A leucine next to the first methionine of the target sat on a short loop, and side chains from both chains of an antibody Fv gathered around it. The target was a DUF3848 domain-containing protein from Oscillospiraceae, and the rest of the site was mostly helical, mixing tyrosines and aliphatic residues with charged ones. All structures and binding outcomes described here were computed, and none was measured in an assay.

Target sequence: MLVKAEVVKKADELNRIAAKLLPLPEGLTQAEQLLYKSLCIVYREFRAGQIDKKQALDEKKELYRAYINGAYALDLWQTYGEYAKVFQKCQYEIHHDGCEVCKRLNDILCGMGRGKANETH

Starting antibody: VH: QITLKESGPTLVKPTQTLTLTCTFSGFSLNSFLVAESWIRQPPGKALEWLASIGSDGDKDYNPSLKSRLTVTKDTSKNQVVLTMTNMDPVDTATYYCARVESYTIAYWGQGTLVTVSS VL: DIQMTQSPSSLSTSVGDRVTITCRASQDVFFMFAWYQQKPGKAPKLLIYDYDSLESGVASRFSGSGSGTDFTFTISSLQPEDVATYFCQQSKLLPWTFGQGTKLEIK

Modelled complex:
Amino acid sequence: MLVKAEVVKKADELNRIAAKLLPLPEGLTQAEQLLYKSLCIVYREFRAGQIDKKQALDEKKELYRAYINGAYALDLWQTYGEYAKVFQKCQYEIHHDGCEVCKRLNDILCGMGRGKANETH
Amino acid sequence: QITLKESGPTLVKPTQTLTLTCTFSGFSLNSFLVAESWIRQPPGKALEWLASIGSDGDKDYNPSLKSRLTVTKDTSKNQVVLTMTNMDPVDTATYYCARVESYTIAYWGQGTLVTVSS
Amino acid sequence: DIQMTQSPSSLSTSVGDRVTITCRASQDVFFMFAWYQQKPGKAPKLLIYDYDSLESGVASRFSGSGSGTDFTFTISSLQPEDVATYFCQQSKLLPWTFGQGTKLEIK
Repeated sequence: MLVKAEVVKKADELNRIAAKLLPLPEGLTQAEQLLYKSLCIVYREFRAGQIDKKQALDEKKELYRAYINGAYALDLWQTYGEYAKVFQKCQYEIHHDGCEVCKRLNDILCGMGRGKANETH
Repeated sequence: QITLKESGPTLVKPTQTLTLTCTFSGFSLNSFLVAESWIRQPPGKALEWLASIGSDGDKDYNPSLKSRLTVTKDTSKNQVVLTMTNMDPVDTATYYCARVESYTIAYWGQGTLVTVSS
Repeated sequence: DIQMTQSPSSLSTSVGDRVTITCRASQDVFFMFAWYQQKPGKAPKLLIYDYDSLESGVASRFSGSGSGTDFTFTISSLQPEDVATYFCQQSKLLPWTFGQGTKLEIK
């Protein structure tokens, strides 16, 4: 999937607040709070002359990359966990033809790209 | 390792609908920020991103062309299909399919020239 | 939409010369920026991603630098095989947008 605009816009919002050292907004996820606090450290170091502009930009880049990748990695891991729960349930329940849960799980596995890439046609 | 190939008509009349298919082979290990994209290049002009479809089926369209574009994915055939309605001579271009990994267009197909004329 | 303004539109220079191409984004694209090479009749090839990172298998004479809105692509010593059109691209916001390109020729 492409990097979603809402994820990038959230990172930019937090960066703008961190650049001004404004108070942490309410209702942030743990990942968002970590990004914000880390950005504040970079801005404090830059203002104190401990790092130059190039290093500050490089550190921010790594923070954005970690935040964006972490958001998608966590989503994939949670999806895989839901698959495992439903699979375990299916072992103990009567299956009906056209089970929507099994169809959805198969779509999730194909969406991760791993199953399709291993199939040779 | 990953290859992409565009297929479809090379000549289309004005007002007709263009349908292009991109067929993929190979894969990238552990790539979770992956999408298949369509990008076109009119002769002598800049590349223009058209549409993308992610591994989860999420779709994105260029807003200037959204009313004319549909992108779909057939995971069983390893194919992505672009449909563009109401073709016009200004839509004459080389159409590329591409694979996006993270924030980067990592792999490009060879492209197919689509000419729109009477 | 983020406009990408690339300069110069064309450049003719000698083998061994240093080549510099610039690209300006109409708003901050941070690190989500790439450079591509396109030879006549061929698809683009990724050279530089994340504004300054060299793609695997790309010659070390290619480099990228910049920040936010102003980006520079450099060929340290032009080789005959580098005759191509070069494009910048931002990947921060949809629609993804490309520079008009710089056609590089050898005198």

Numbering ran sequentially along each chain, without an antibody scheme. Residues marked heavy or light belong to the binder, and all others to the target. At the start, heavy A35, S52 and V100 and light L94 and W96 surrounded that leucine, L2. Heavy F32 and L33 lay against Y72, light F30 and F31 covered K61 and Y64, and acidic residues in light CDR2 paired with K54, K61 and R65. Each variant was compared with the parent sequence, meaning the best design up to that point.

The variant with heavy F27L/G54I and light K92Y was assessed against the parent sequence, and its predicted binding was worse. Light K92 had rested on V8 and formed a salt bridge with D12, which a neutral tyrosine cannot do. Heavy F27 had made no lasting contact, and heavy G54 had only grazed M1. The lost charge was a plausible cause, but the variant could not be placed reliably on the target, so the reason remained open.

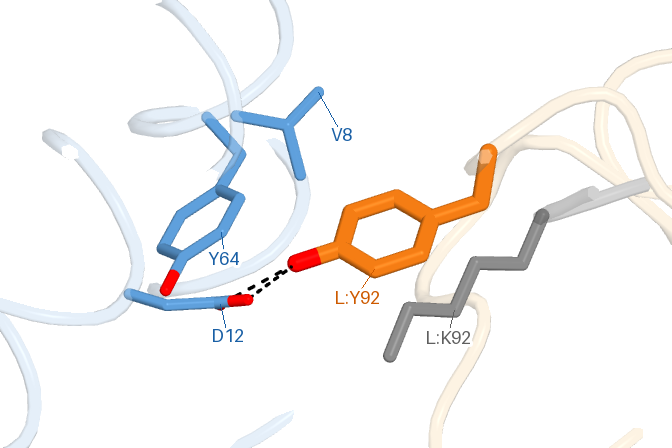
Light K92Y beside target V8, D12 and Y64, with the old side chain in gray, the new one in orange and target residues in blue. Dashes in these pictures mark polar contacts in a single prediction; the description keeps to bonds found in a majority of the models.

Heavy D60Y with light M32F gave a variant predicted to bind more tightly than the parent sequence. Heavy D60 had hardly reached L2, whereas the tyrosine packed against it. Light M32 had brushed V8 and Y64, whereas the phenylalanine settled on V8 and I68. Light F31 also gained R65, although heavy A35 lost M1 and heavy S52 lost L2. Both new rings probably covered nonpolar surface more fully, but neither could be credited alone. Both were carried forward.

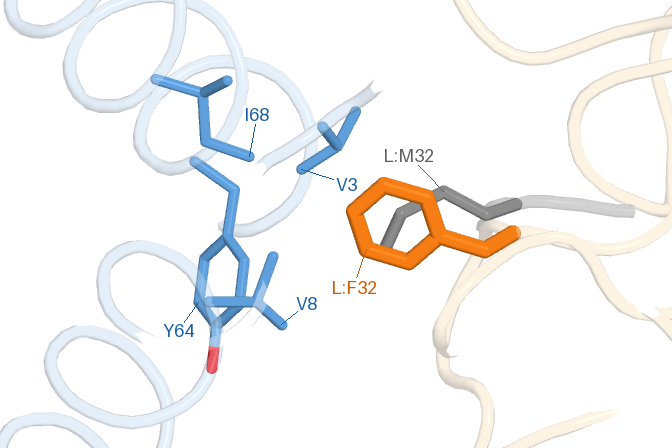
Light M32F with target V3, V8, Y64 and I68.

Swapped into the parent sequence, heavy Y60D and light Y51D impaired computed binding. The restored aspartate in the heavy chain no longer held L2, and light L94 also left that leucine as the binder shifted. Light Y51 had skimmed L57 and D58, and its replacement only skimmed K61. Poorer burial of L2 was a likely contributor, and both tyrosines stayed.

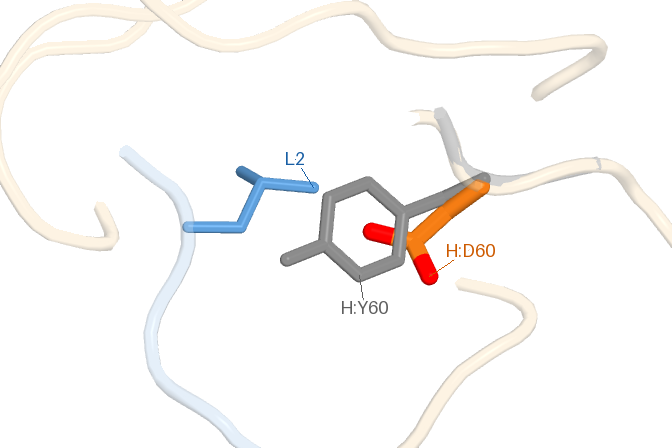
Heavy Y60D near target L2, with the old binder laid onto the new pose.

Next to the parent sequence, the variant with heavy Y60V and light F31I was predicted to bind about equally well. The valine still packed against L2, and the isoleucine kept K61 and Y64 while giving up R65. In a shifted pose, light D50 and S53 made new contacts with R65, while light D52 lost its salt bridge to K54 and light L94 lost L2. Smaller hydrophobic side chains thus seemed adequate as a pair, but they were not adopted.

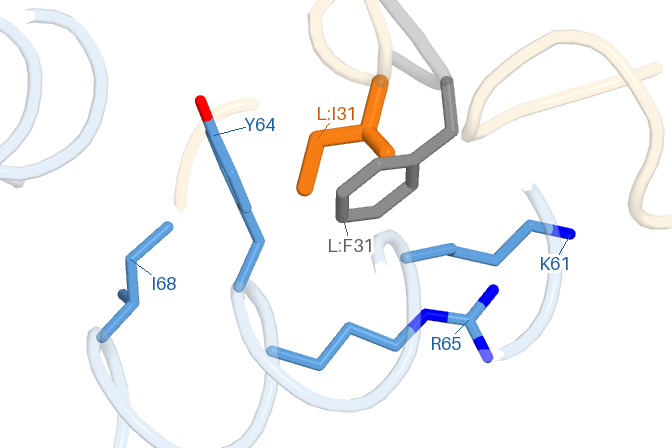
Light F31I with target K61, Y64, R65 and I68.

The outcome of heavy L33I with light F30L/W96P was a large loss of predicted binding. Heavy L33 had packed against M1 and Y72, light F30 against K60, K61 and Y64, and light W96 against L2. No trustworthy arrangement emerged for the variant. Removing two aromatic rings may have stripped away packing surface, and proline may have distorted light CDR3, but the effects could not be separated. The parent sequence was retained.

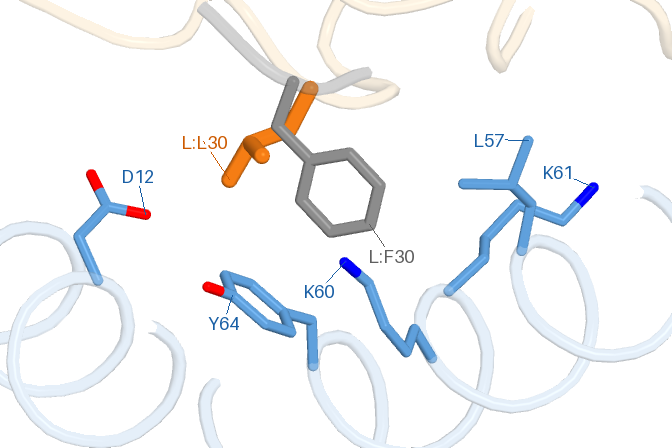
Light F30L with target D12, L57, K60, K61 and Y64.

Carrying light F31W, the binder formed a modelled interaction that roughly matched that of the parent sequence. Tryptophan lay on K61, Y64 and R65, just as phenylalanine had. The binder moved, gaining some heavy-chain contacts with M1 and L2 while heavy A35 lost L2. The larger ring apparently offered no net advantage, and it was not kept.

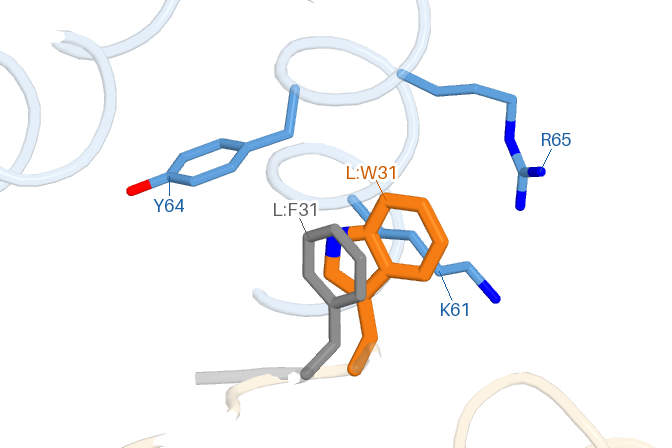
Light F31W with target K61, Y64 and R65.

The heavy Y103L variant was weighed against the parent sequence, and its computed binding was better. In heavy CDR3, leucine preserved the packing on V3 and I68 but gave up the tyrosine's contact with R65 and hydrogen bond to N69. As the pose adjusted, backbone hydrogen bonds formed between heavy L33 and M1 and between heavy S102 and R65, and heavy S52 regained L2, although heavy D56 left M1. The smaller side chain may have let neighbouring residues seat better. It entered the parent sequence.

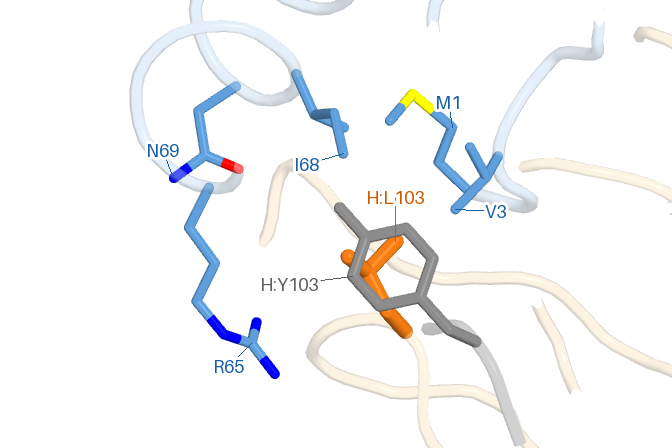
Heavy Y103L with target M1, V3, R65, I68 and N69.

Against this new parent sequence, the heavy L33G/Y60D variant was predicted to bind far more weakly. Glycine lost the leucine's packing on M1 and Y72, along with its backbone hydrogen bond to M1, and only grazed L2 and Y72. Aspartate again failed to hold L2. The binder shifted, and light-chain contacts with V3 and A5 also disappeared. Together, the replacements probably uncovered too much of the target's hydrophobic N-terminus, and both were discarded.

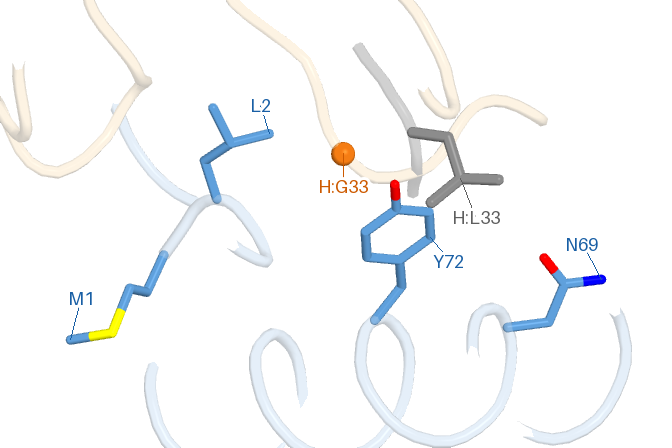
Heavy L33G with target M1, L2, N69 and Y72.

Introduced into the parent sequence, heavy F27H and light Y51F reduced predicted binding. The old contacts had been faint, with heavy F27 near K116 and A117 and light Y51 near L57 and D58, and neither new residue made a steady one. These direct contacts explained little. The cost may have come from the accompanying shift, which broke the backbone hydrogen bonds from heavy L33 to M1 and from heavy S102 to R65. Neither replacement was kept.

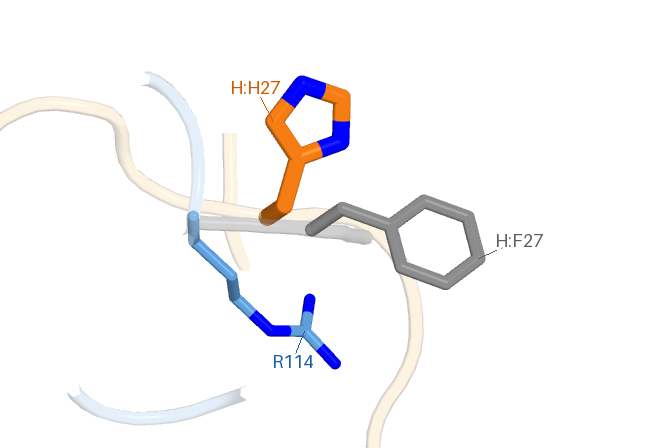
Heavy F27H near target R114, with the old binder laid onto the new pose.

Compared with the parent sequence, the light Y51A/L93Y variant bound worse in the model. Alanine fell short of the target, and the new tyrosine traded the leucine's packing on A5 for a glancing contact with D12. In the altered pose, the salt bridge with K61 passed from light D50 to light D52, and heavy S102 lost its bond to R65. The ring may have fitted poorly beside A5, though it was not tested alone. The parent sequence stood.

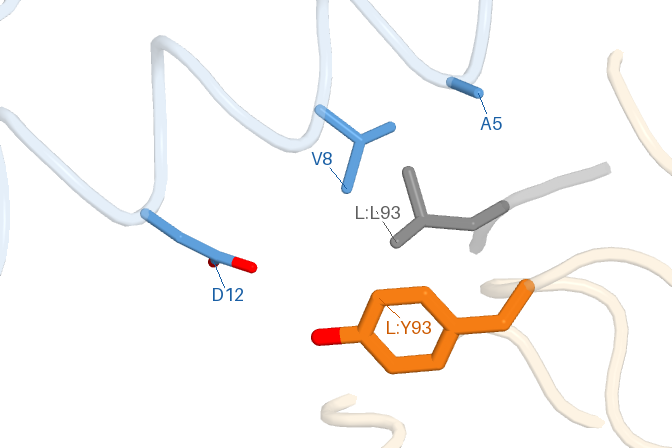
Light L93Y with target A5, V8 and D12.

The result of heavy V34T/D56N was a gain in predicted binding. Threonine kept the valine's backbone hydrogen bond to M1. Heavy D56 had packed on Y72 with its negative charge close to that of D75, whereas asparagine kept the packing and hydrogen-bonded to D75. Turning a repulsion into a hydrogen bond was the likeliest explanation, although the threonine could have contributed. Heavy F32 lost L76 and heavy L33 lost its backbone bond to M1, yet both replacements went forward.

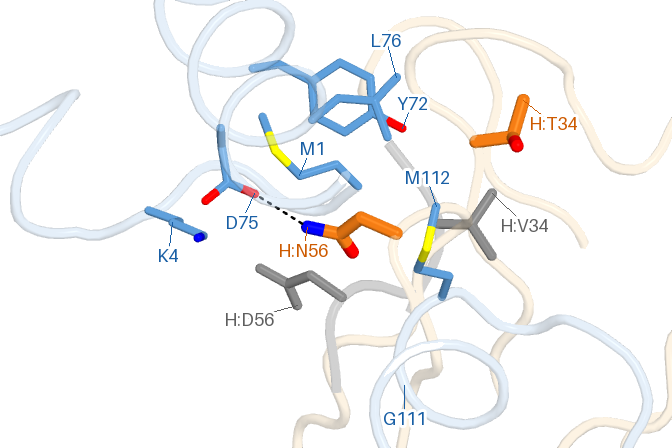
Heavy V34T/D56N with target M1, K4, Y72, D75, L76, G111 and M112.

With heavy T34I, the binder formed a computed interaction weaker than that of the parent sequence. The backbone hydrogen bond to M1 survived, so the differences lay elsewhere. Packing increased around M1 and L2, but heavy S55 lost its hydrogen bond to Y72 and heavy N56 no longer lay against that ring. The bulkier isoleucine may have nudged heavy CDR2 away from Y72. Threonine stayed.

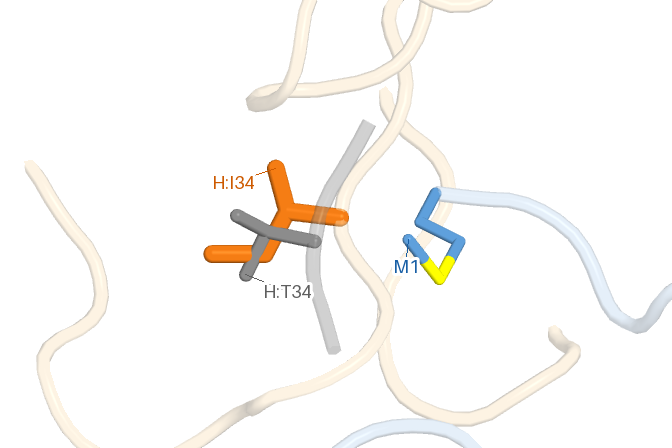
Heavy T34I with target M1.

The light D50E variant was set against the parent sequence, and its predicted binding was judged worse. Glutamate kept the salt bridges to K61 and R65 but lost the aspartate's packing on K61. Nearby, heavy S102 and light F31 lost their contacts with R65, and heavy L103 lost I68. Because the charge was unchanged, the extra methylene probably disturbed the local fit. Aspartate was retained.

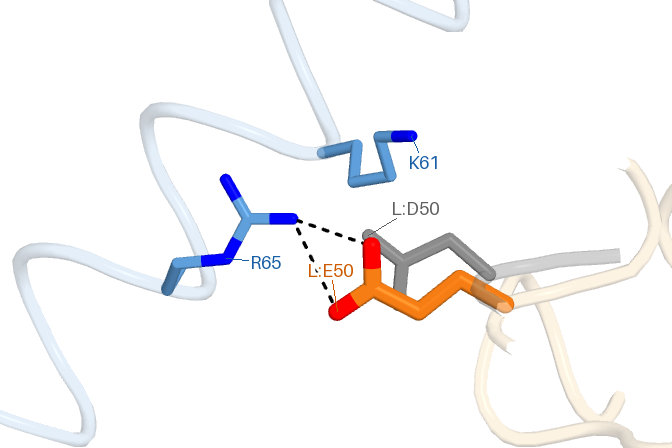
Light D50E with target K61 and R65.

Heavy G54D/G57D/L103Y gave a variant expected to bind more tightly than the parent sequence. Heavy G57 had merely brushed G111 and G113, whereas its aspartate formed a salt bridge with R104. Heavy position 54 exchanged a faint contact with M1 for one with Y72. The returning tyrosine kept V3 and I68, added M1 and hydrogen-bonded to N69. In the shifted pose, heavy N30 reached D107 and G111 and heavy F32 regained L76, while heavy S102 lost its bond to R65. Since leucine had earlier outperformed tyrosine as a single replacement, the new reach toward R104 and D107 was a plausible source of the gain, though no replacement was isolated here. All three were kept.

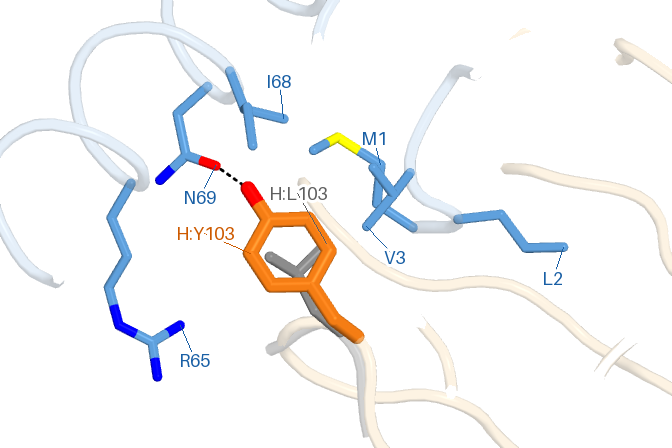
Heavy L103Y with target M1, L2, V3, R65, I68 and N69, with the old binder laid onto the new pose.

That variant was the best overall, differing from the start by heavy V34T/G54D/D56N/G57D/D60Y and light M32F. It was predicted to bind far better than the starting antibody, with moderate confidence in the modelled interface.

Final antibody: VH: QITLKESGPTLVKPTQTLTLTCTFSGFSLNSFLTAESWIRQPPGKALEWLASIDSNDDKYYNPSLKSRLTVTKDTSKNQVVLTMTNMDPVDTATYYCARVESYTIAYWGQGTLVTVSS VL: DIQMTQSPSSLSTSVGDRVTITCRASQDVFFFFAWYQQKPGKAPKLLIYDYDSLESGVASRFSGSGSGTDFTFTISSLQPEDVATYFCQQSKLLPWTFGQGTKLEIK

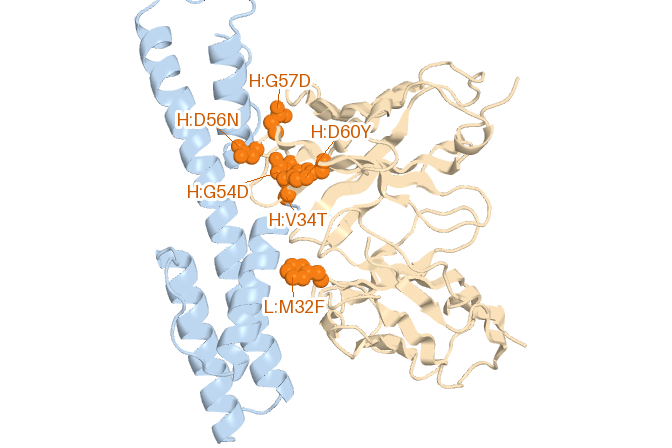
The whole final complex, with the target in pale blue, the binder in pale orange and side chains that differ from the start as orange spheres.

The predictions favored hydrophobic cover for the target's N-terminus and adjoining helices. Heavy L33 lay on M1 and Y72, heavy Y60 and light L94 and W96 enclosed L2, and light F32 spanned V3, V8 and I68. Further rings served the helical faces, with heavy F32 on Y72 and L76 and light F30 on K61 and Y64. Light position 31 tolerated several hydrophobic side chains, and heavy position 103 could be leucine or tyrosine, with leucine ahead in the only direct comparison.

Around that core, the predictions favored polar side chains matched in charge and length: a short aspartate at light 50 for R65, lysine at light 92 for D12, aspartate at heavy 57 for R104, neutral asparagine at heavy 56 near D75, and threonine over isoleucine at heavy 34. They argued against glutamate at light 50. With less certainty, because the replacements came in groups, they also argued against aspartate beside L2, glycine at heavy 33, proline at light 96 and the removal of light Y51.